Researcher: The target is a DUF1488 domain-containing protein from Gammaproteobacteria: MNNEYRGMSVSAIKELVKNTDKNIVAIAKPYCGSFLQGQGYILNIVDGDQVFIVASYRSNMKLYKRADALLNDAHDMGLTSVRFDFEPNEN

The starting antibody Fv, numbered sequentially along each chain, is: VH: QVQLVQSGAEVRKPGASVKVSCKASGDTFTNVIISWVRQAPGQGLEWMGSILPDEGKTAYAQKFQGRVTITADESTSTAYMELSSLRSEDTAIYYCARHDDNDGSDASWGKGTLVTVSS VL: DIQMTQSPSTLSASIGDRVTITCRASEGVSNWLAWYQQKPGKAPKLLIYKATNLQSGAPSRFSGSGSGTDFTLTISSLQPDDFATYYCQQQNKAPVTFGGGTKLEIK

This is the structural model for those sequences.
């Protein structure tokens, strides 16, 4: 994970999705945060061989505590589907 | 870079309380965990508790449960630790520390506040 | 509570040596392990976060490895500034726990 970790903002992904002739694959994976952060999902954006993690403005990884928040961002990015993998992403 | 400025040294009698402050300069308490860690003379590091200011969520070491209260004021970027019912064993340097809540990066520590408890 | 066992507790080494310090958790902590350096009278400084990531500004001679229960801090070539006490810390589950420390002394 951390040797392939690349954060990308919602707006940057929106531009990627808009401007590519490839299908972009979106994969939500469970993420085990540290002792206080708690559990949630991260959203991986797969563009060919590259994997990006949706970032927030102040963090290189956005942790979604609610599925509806994740789906709203995916819709805003112009994605047509999101796959939920229940195998957790390695920290 | 973020600097953490702690309040000055305190001397207290057994049974009293102490409240130590920790002010972050240069940024807000967004997406961070603030922790309080103490170190008695000649001893190792002991975690007391932490706060996630975004959510107001706290966790405390069982040893301090009921005696410690950790709060944060996001508008002033200041965290507080209050320890009550002080004992001589509470004589220590009390550190605040912050780190990124997603990956633990960019940890910074205050310089510490010496609290001396003596009769 | 997750017990963090650090070894050795004291290590004597010479400038230029490769130094290895280990930390073992009593149960898995994933990669939620940090390494700190502390000099007398000073606050700890973060060296390694999430087991393997060098903190910005830390010297490149420091590296971390491991995941789960077994973790290692390595100094590739010991420098005079490196004589200090080193602590591991798990951040996976509350209560957060530190190792007992490793005091690195000049031989």
């Amino acid at each position: 994970m951390n040797n392939e970790y690349r954060g990308m903002s919602v707006s940057a992904i929106k531009e990627l999705v808009k401007n590519t002739d490839k299908n972009i694959v979106a994969i939500a994976k469970p993420y085990c945060g540290s002792f206080l952060q708690g559990q949630g999902y991260i959203l991986n954006i797969v563009d060919g061989d590259q994997v990006f993690i949706v970032a927030s403005y102040r963090s290189n990884m956005k942790l979604y505590k609610r599925a509806d928040a994740l789906l709203n961002d995916a819709h805003d990015m112009g994605l047509t589907s999101v796959r939920f993998d229940f195998e957790p992403n390695e920290n | 870079q973020v600097q953490l400025v702690q309040s000055g040294a305190e001397v207290r009698k057994p049974g009293a309380s102490v409240k130590v402050s920790c002010k972050a300069s240069g940024d807000t308490f967004t997406n961070v965990i603030i922790s309080w860690v103490r170190q008695a003379p000649g001893q190792g590091l002991e975690w007391m508790g932490s706060i996630l200011p975004d959510e107001g969520k706290t966790a405390y070491a069982q040893k301090f449960q009921g005696r410690v209260t950790i709060t944060a004021d996001e508008s002033t970027s200041t965290a507080y630790m209050e320890l009550s019912s002080l004992r001589s064993e509470d004589t220590a340097i009390y550190y605040c520390a912050r780190h990124d809540d997603n990956d633990g990066s960019d940890a910074s520590w205050g310089k510490g506040t010496l609290v001396t408890v003596s009769s | 509570d997750i017990q963090m066992t650090q070894s050795p507790s004291t290590l004597s080494a010479s400038i230029g040596d490769r130094v290895t310090i280990t930390c073992r958790a009593s149960e898995g902590v994933s990669n939620w392990l940090a390494w700190y350096q502390q000099k007398p009278g000073k606050a700890p400084k973060l060296l390694i976060y999430k087991a393997t990531n060098l903190q910005s500004g830390a010297p490149s001679r420091f590296s971390g490895s491991g995941s789960g229960t077994d973790f290692t801090l390595t100094i590739s070539s010991l420098q005079p500034d490196d004589f200090a006490t080193y602590y591991c810390q798990q951040q996976n589950k509350a209560p957060v726990t530190f190792g007992g420390g490793t005091k690195l002394e000049i031989k």

Modeller: All structures and binding changes here are computed predictions, not measurements.

Researcher: The first candidate changes heavy-chain leucine 52 to tyrosine, in CDR-H2. What happens?

Modeller: The starting antibody cannot be placed reliably, so the leucine's contacts are unknown. Predicted affinity increases, making this the best design so far. Tyr52 hydrogen-bonds to the backbone of target Phe35 and rests against target Gly38, so its ring and hydroxyl may help anchor the antibody.

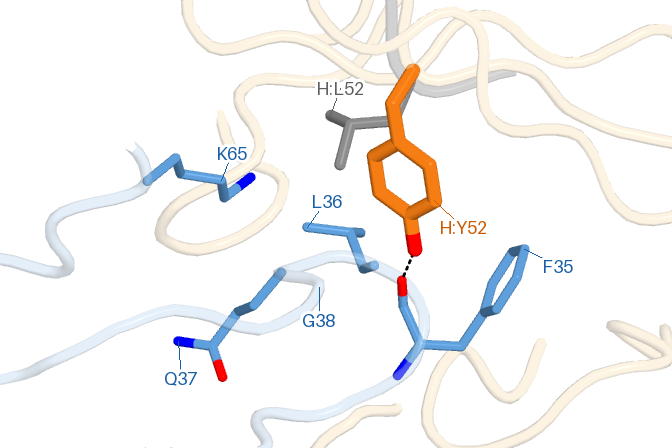
Heavy-chain leucine 52 to tyrosine near target Phe35 and Gly38, with the old side chain gray, the new orange and target residues blue. The close-ups each come from a single predicted structure, whose polar contacts are dashed; only those that persist from model to model count as bonds in the text.

Researcher: Keeping that, what about heavy-chain glycine 104 to alanine and light-chain tryptophan 32 to tyrosine?

Modeller: Gly104, in CDR-H3, grazes target Leu36, while Trp32, in CDR-L1, lies against target Ser34 and Gln37. Predicted affinity decreases sharply. No reliable binding arrangement emerges, and this pair alone cannot show which replacement is responsible.

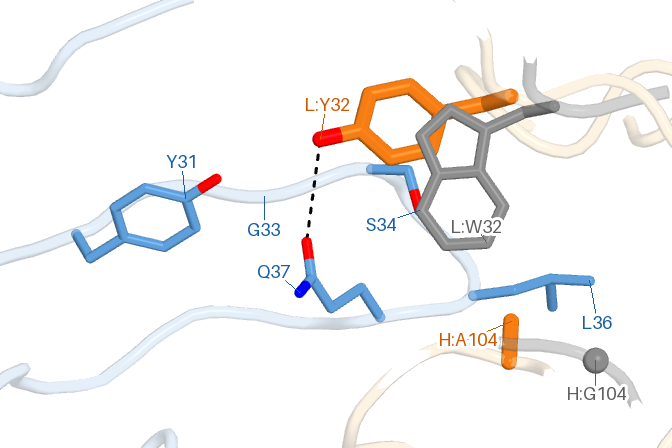
Light-chain tryptophan 32 to tyrosine and heavy-chain glycine 104 to alanine, near target Ser34, Leu36 and Gln37.

Researcher: And heavy-chain serine 50 to asparagine with tyrosine 52 to phenylalanine?

Modeller: Both CDR-H2 residues contact target Phe35. The pair is predicted to destabilize the complex greatly, leaving its geometry uncertain. Losing the tyrosine's hydroxyl could matter, as could crowding at position 50.

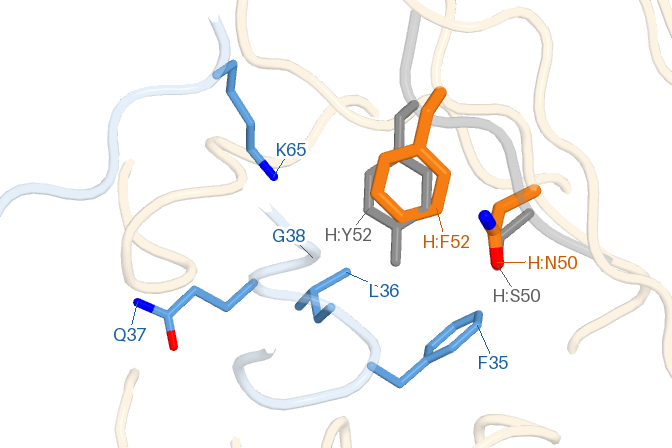
Heavy-chain serine 50 to asparagine and tyrosine 52 to phenylalanine, near target Phe35.

Researcher: What of heavy-chain aspartate 100 to tryptophan and asparagine 102 to phenylalanine, in CDR-H3?

Modeller: Asp100 forms a salt bridge with target Arg58, and Asn102 hydrogen-bonds with target Gln37, Arg58 and Ser59. Predicted affinity decreases. Both rings touch Arg58, but it loses its salt bridges to heavy-chain positions 100 and 101. The added bulk may disturb the loop's charge pairing.

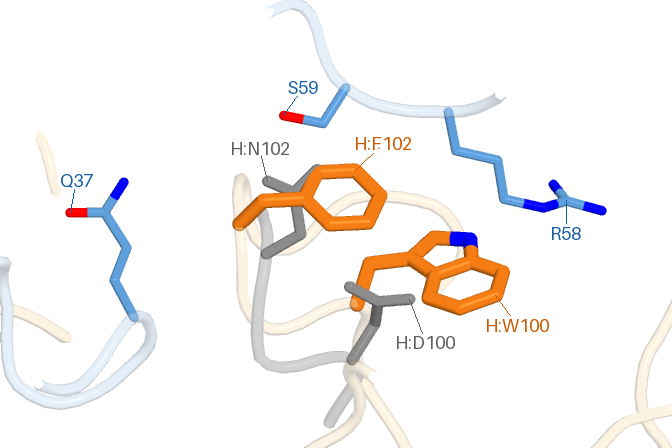
Heavy-chain aspartate 100 to tryptophan and asparagine 102 to phenylalanine, near target Arg58.

Researcher: Take heavy-chain asparagine 31 to aspartate, isoleucine 33 to leucine and asparagine 102 to threonine.

Modeller: In CDR-H1, Asn31 touches target Arg58, and Ile33 touches target Phe35 and Leu36. Asn102 makes the bonds just described. These replacements are predicted to destabilize the complex. Leu33 keeps its partners, but Asp31 has no steady contact and Thr102 only rests against target Ser59. Heavy-chain Asp101 again loses its bridge to Arg58, a plausible contributor.

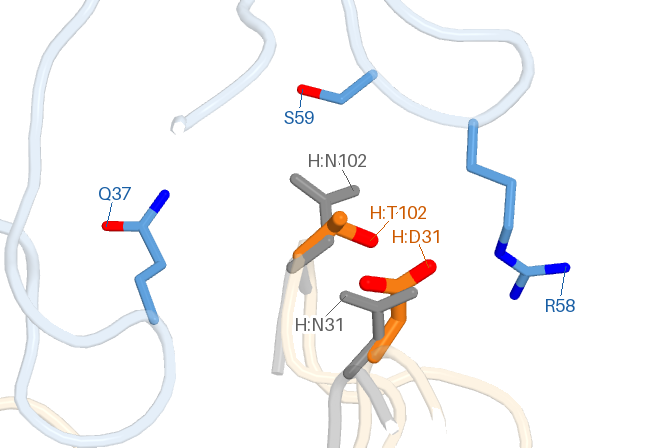
Heavy-chain asparagine 31 to aspartate and asparagine 102 to threonine, near target Arg58 and Ser59.

Researcher: How about heavy-chain serine 50 to tyrosine, glutamate 55 to alanine and aspartate 103 to glutamate?

Modeller: Ser50 meets target Phe35, Glu55 meets target Lys65, and Asp103 brushes target Leu36. There is a large decrease in predicted affinity, with no dependable placement. Tyrosine may be too big at position 50, though the three effects cannot be separated.

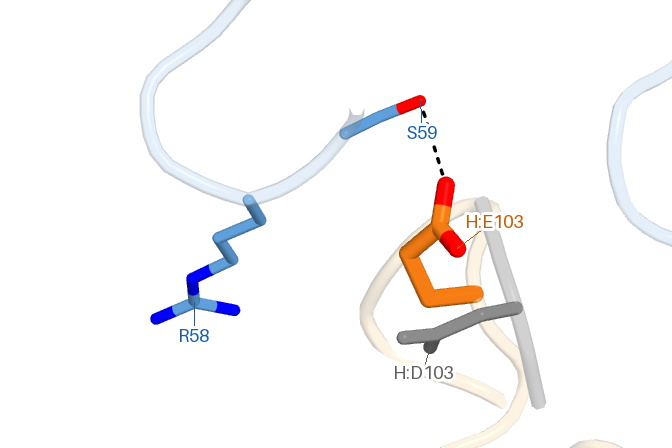
Heavy-chain aspartate 103 to glutamate, with target Arg58 and Ser59.

Researcher: And heavy-chain aspartate 101 to phenylalanine with light-chain asparagine 31 to lysine?

Modeller: Asp101 forms salt bridges with target Arg58 and Lys65, while light-chain Asn31 has no steady partner. Predicted affinity falls steeply, and the new contacts are uncertain. Removing an acid that pairs with two positive charges is the likelier cause.

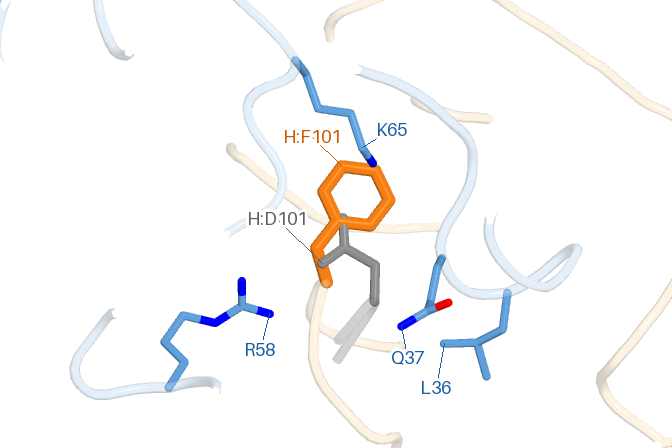
Heavy-chain aspartate 101 to phenylalanine, overlaid on the earlier pose near target Arg58 and Lys65.

Researcher: What does heavy-chain serine 50 to leucine do alone?

Modeller: The serine sits against target Phe35. This replacement is predicted to destabilize the complex severely, and the antibody has no clear position. Although leucine usually suits an aromatic neighbour, there is probably too little room, which fits the asparagine and tyrosine candidates too.

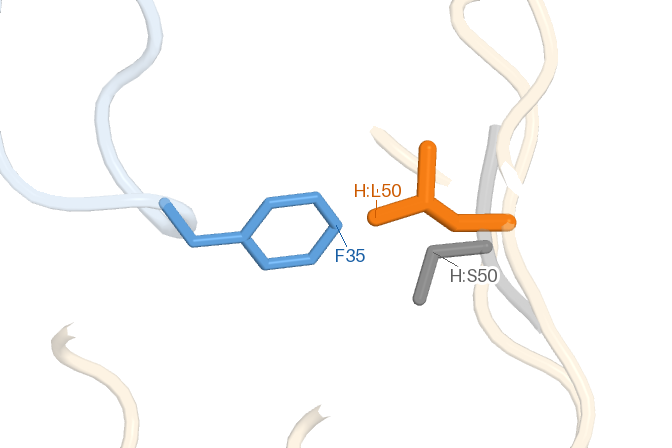
Heavy-chain serine 50 to leucine, overlaid on the earlier pose near target Phe35.

Researcher: Consider heavy-chain tyrosine 52 to glutamate, aspartate 100 to asparagine and aspartate 101 to tryptophan.

Modeller: Tyr52 contacts target Phe35 and Gly38, both aspartates pair with target Arg58, and Asp101 also reaches target Lys65. Predicted affinity decreases greatly. No trustworthy arrangement remains, perhaps because the aromatic anchor and the salt bridges go together.

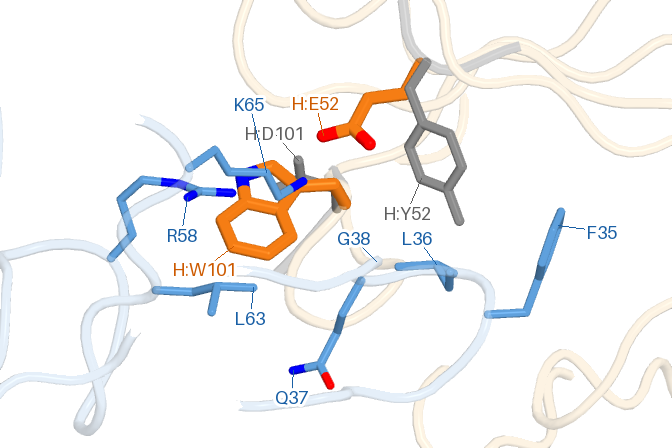
Heavy-chain tyrosine 52 to glutamate and aspartate 101 to tryptophan, overlaid on the earlier pose near target Phe35, Arg58 and Lys65.

Researcher: And light-chain tryptophan 32 to tyrosine by itself?

Modeller: The tryptophan lies against target Ser34 and Gln37. Predicted affinity drops sharply, with no reliable placement. Tyrosine's smaller ring probably cannot cover the same surface. This replacement alone could account for the earlier result with heavy-chain Ala104.

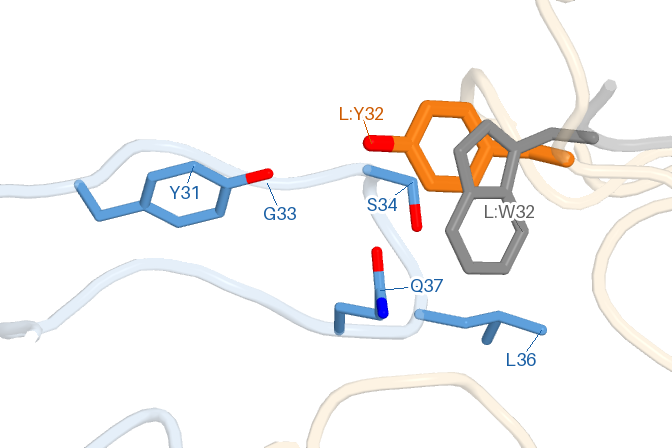
Light-chain tryptophan 32 to tyrosine, near target Ser34 and Gln37.

Researcher: What about heavy-chain aspartate 100 to serine and asparagine 102 to leucine?

Modeller: Asp100 pairs with target Arg58, and Asn102 bonds with target Gln37, Arg58 and Ser59. This candidate is predicted to stabilize the complex and becomes the best design so far. Ser100 hydrogen-bonds to Arg58, while Leu102 leans on that arginine and keeps the backbone bond to Gln37. Unlike the aromatic pair, these preserve both salt bridges of heavy-chain Asp101, which may explain the difference.

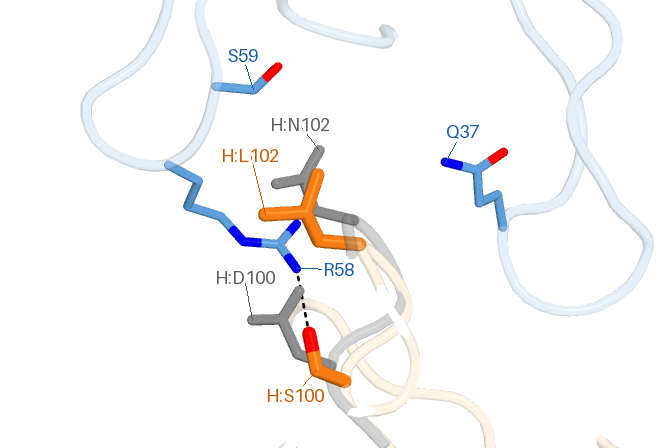
Heavy-chain aspartate 100 to serine and asparagine 102 to leucine, near target Gln37 and Arg58.

Researcher: From there, what does heavy-chain glycine 104 to asparagine do?

Modeller: The glycine only skims target Leu36. Predicted affinity decreases. Asn104 grazes target Ser34 and the antibody shifts. Heavy-chain Asn31 gains hydrogen bonds, but heavy-chain Ile33 loses contact with target Phe35, and Tyr52 loses its bond there. Glycine may permit a loop shape that keeps them aligned.

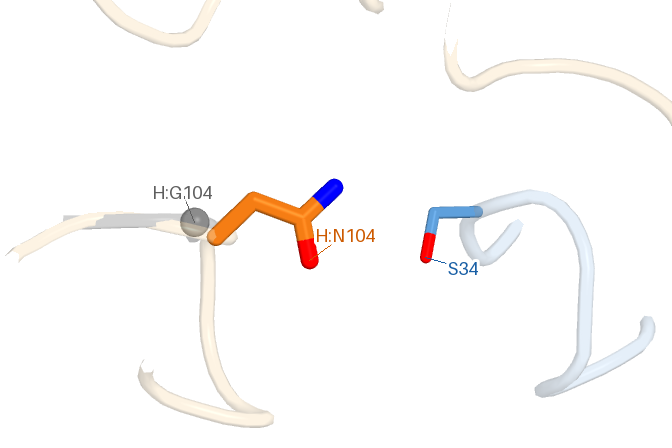
Heavy-chain glycine 104 to asparagine, near target Ser34.

Researcher: And heavy-chain serine 100 to alanine with light-chain asparagine 92 to isoleucine?

Modeller: Ser100 bonds to target Arg58, and Asn92, in CDR-L3, shares a backbone hydrogen bond with target Phe35. The pair is predicted to destabilize the complex strongly, leaving the interface unresolved. Alanine lacks the hydroxyl, and branched isoleucine might strain the backbone. Either could contribute.

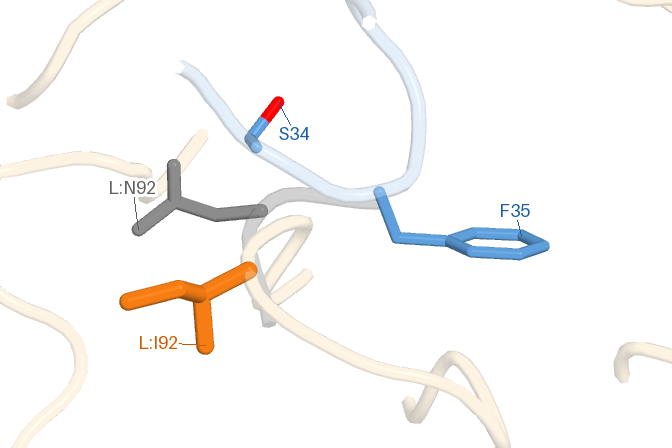
Light-chain asparagine 92 to isoleucine, near target Ser34 and Phe35.

Researcher: Take heavy-chain isoleucine 33 to leucine, aspartate 101 to serine and glycine 104 to serine.

Modeller: Ile33 touches target Phe35 and Leu36, Asp101 bridges target Arg58 and Lys65, and Gly104 brushes Leu36. Predicted affinity decreases by a wide margin. Positions 33 and 104 keep their contacts, but Ser101 merely touches target Gln37, and heavy-chain Ser100 and Leu102 lose their hydrogen bonds. The aspartate may therefore brace the loop as well as supply charge.

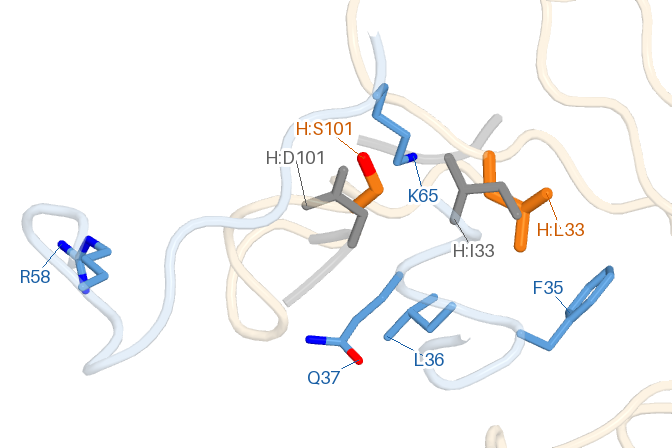
Heavy-chain isoleucine 33 to leucine and aspartate 101 to serine, near target Phe35, Arg58 and Lys65.

Researcher: What of heavy-chain asparagine 31 to glutamate and glutamate 55 to aspartate, plus light-chain asparagine 92 to histidine?

Modeller: The old residues contact target Arg58, Lys65 and Phe35, respectively. Predicted affinity increases, so this is now the best design so far. Glu31 trades a hydrogen bond to Arg58 for a salt bridge, while Asp55 and His92 keep the existing contacts. The added charge pair is a likely reason, though it is not isolated.

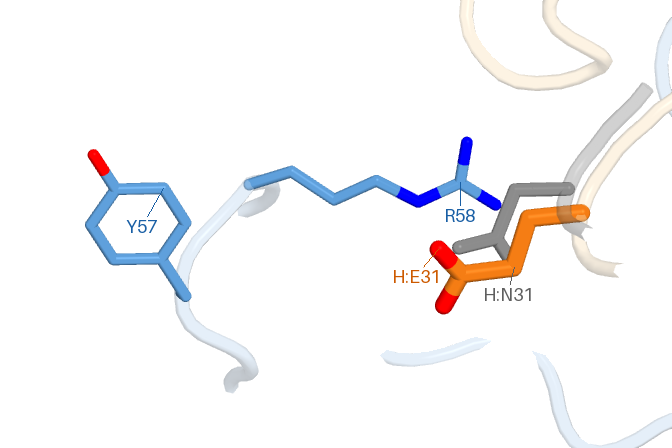
Heavy-chain asparagine 31 to glutamate, near target Tyr57 and Arg58.

Researcher: On that design, how about light-chain tryptophan 32 to methionine, glutamine 91 to asparagine and valine 96 to isoleucine?

Modeller: Trp32 covers target Ser34, Leu36 and Gln37. In CDR-L3, Gln91 touches Leu36 and shares a backbone bond with it, and Val96 meets target Phe35. Predicted affinity decreases steeply, with no clear binding geometry. Losing the broad ring may contribute, as the tyrosine replacement suggests.

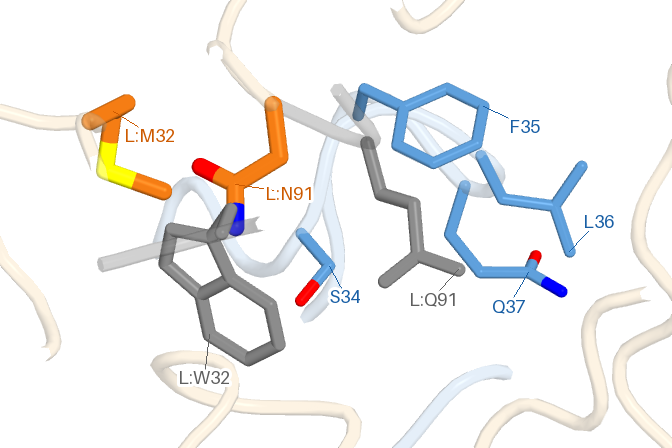
Light-chain tryptophan 32 to methionine and glutamine 91 to asparagine, near target Ser34, Leu36 and Gln37.

Researcher: And heavy-chain tyrosine 52 to tryptophan, aspartate 55 to histidine and glycine 104 to leucine?

Modeller: Tyr52 contacts target Phe35 and Gly38, Asp55 touches target Lys65, and Gly104 grazes target Leu36. This candidate is predicted to destabilize the complex greatly. Trp52 and Leu104 make broader contacts and His55 stays against Lys65, but the antibody shifts. Heavy-chain Ile33 and Ser50 leave Phe35, while target Arg58 swaps its bridge from heavy-chain Glu31 to Asp27 and nears heavy-chain Arg98. Lost packing and charge repulsion probably outweigh the gains.

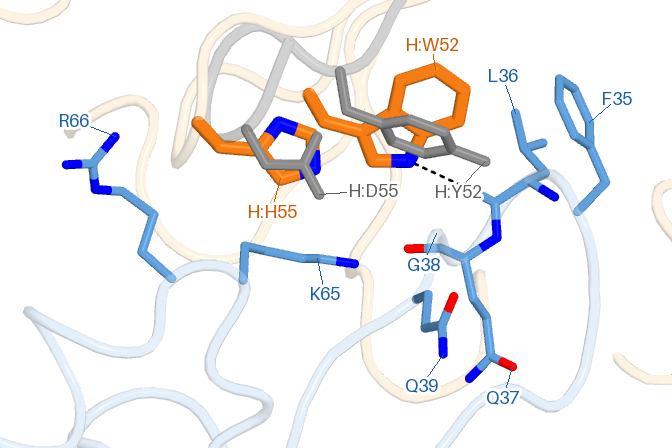
Heavy-chain tyrosine 52 to tryptophan and aspartate 55 to histidine, near target Phe35, Gln37 and Lys65.

Researcher: Which design is best overall?

Modeller: The one carrying heavy-chain Glu31, Tyr52, Asp55, Ser100 and Leu102 with light-chain His92, whose predicted affinity is far above the start's: VH: QVQLVQSGAEVRKPGASVKVSCKASGDTFTEVIISWVRQAPGQGLEWMGSIYPDDGKTAYAQKFQGRVTITADESTSTAYMELSSLRSEDTAIYYCARHSDLDGSDASWGKGTLVTVSS VL: DIQMTQSPSTLSASIGDRVTITCRASEGVSNWLAWYQQKPGKAPKLLIYKATNLQSGAPSRFSGSGSGTDFTLTISSLQPDDFATYYCQQQHKAPVTFGGGTKLEIK

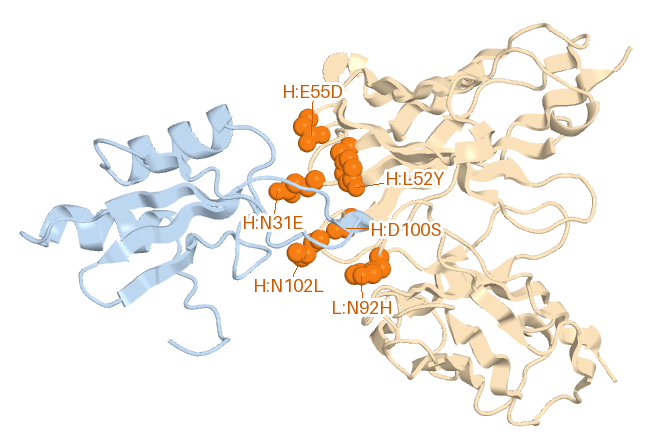
The final complex, with the target pale blue, the antibody pale orange and changed side chains as orange spheres.

Researcher: What does this target want from a binder?

Modeller: The predictions favor a snug enclosure for target Phe35 and Leu36. It uses hydrophobic heavy-chain Ile33, Trp47 and Ala59, a small Ser50, and Tyr52 with its ring and hydroxyl. The light chain adds a broad Trp32, compact Ala94 and Val96, and backbone hydrogen bonds from positions 91 and 92.

They also favor acids facing the target's positive charges: heavy-chain Asp101 for Arg58 and Lys65, and probably Glu31 for Arg58. A small polar residue at heavy-chain 100 and leucine at 102 suit that arginine as a pair.

The predictions argue against enlarging heavy-chain Ser50, replacing heavy-chain Gly104 or shrinking light-chain Trp32. From combined replacements only, they also discourage removing heavy-chain Asp101 or flanking it with aromatic rings.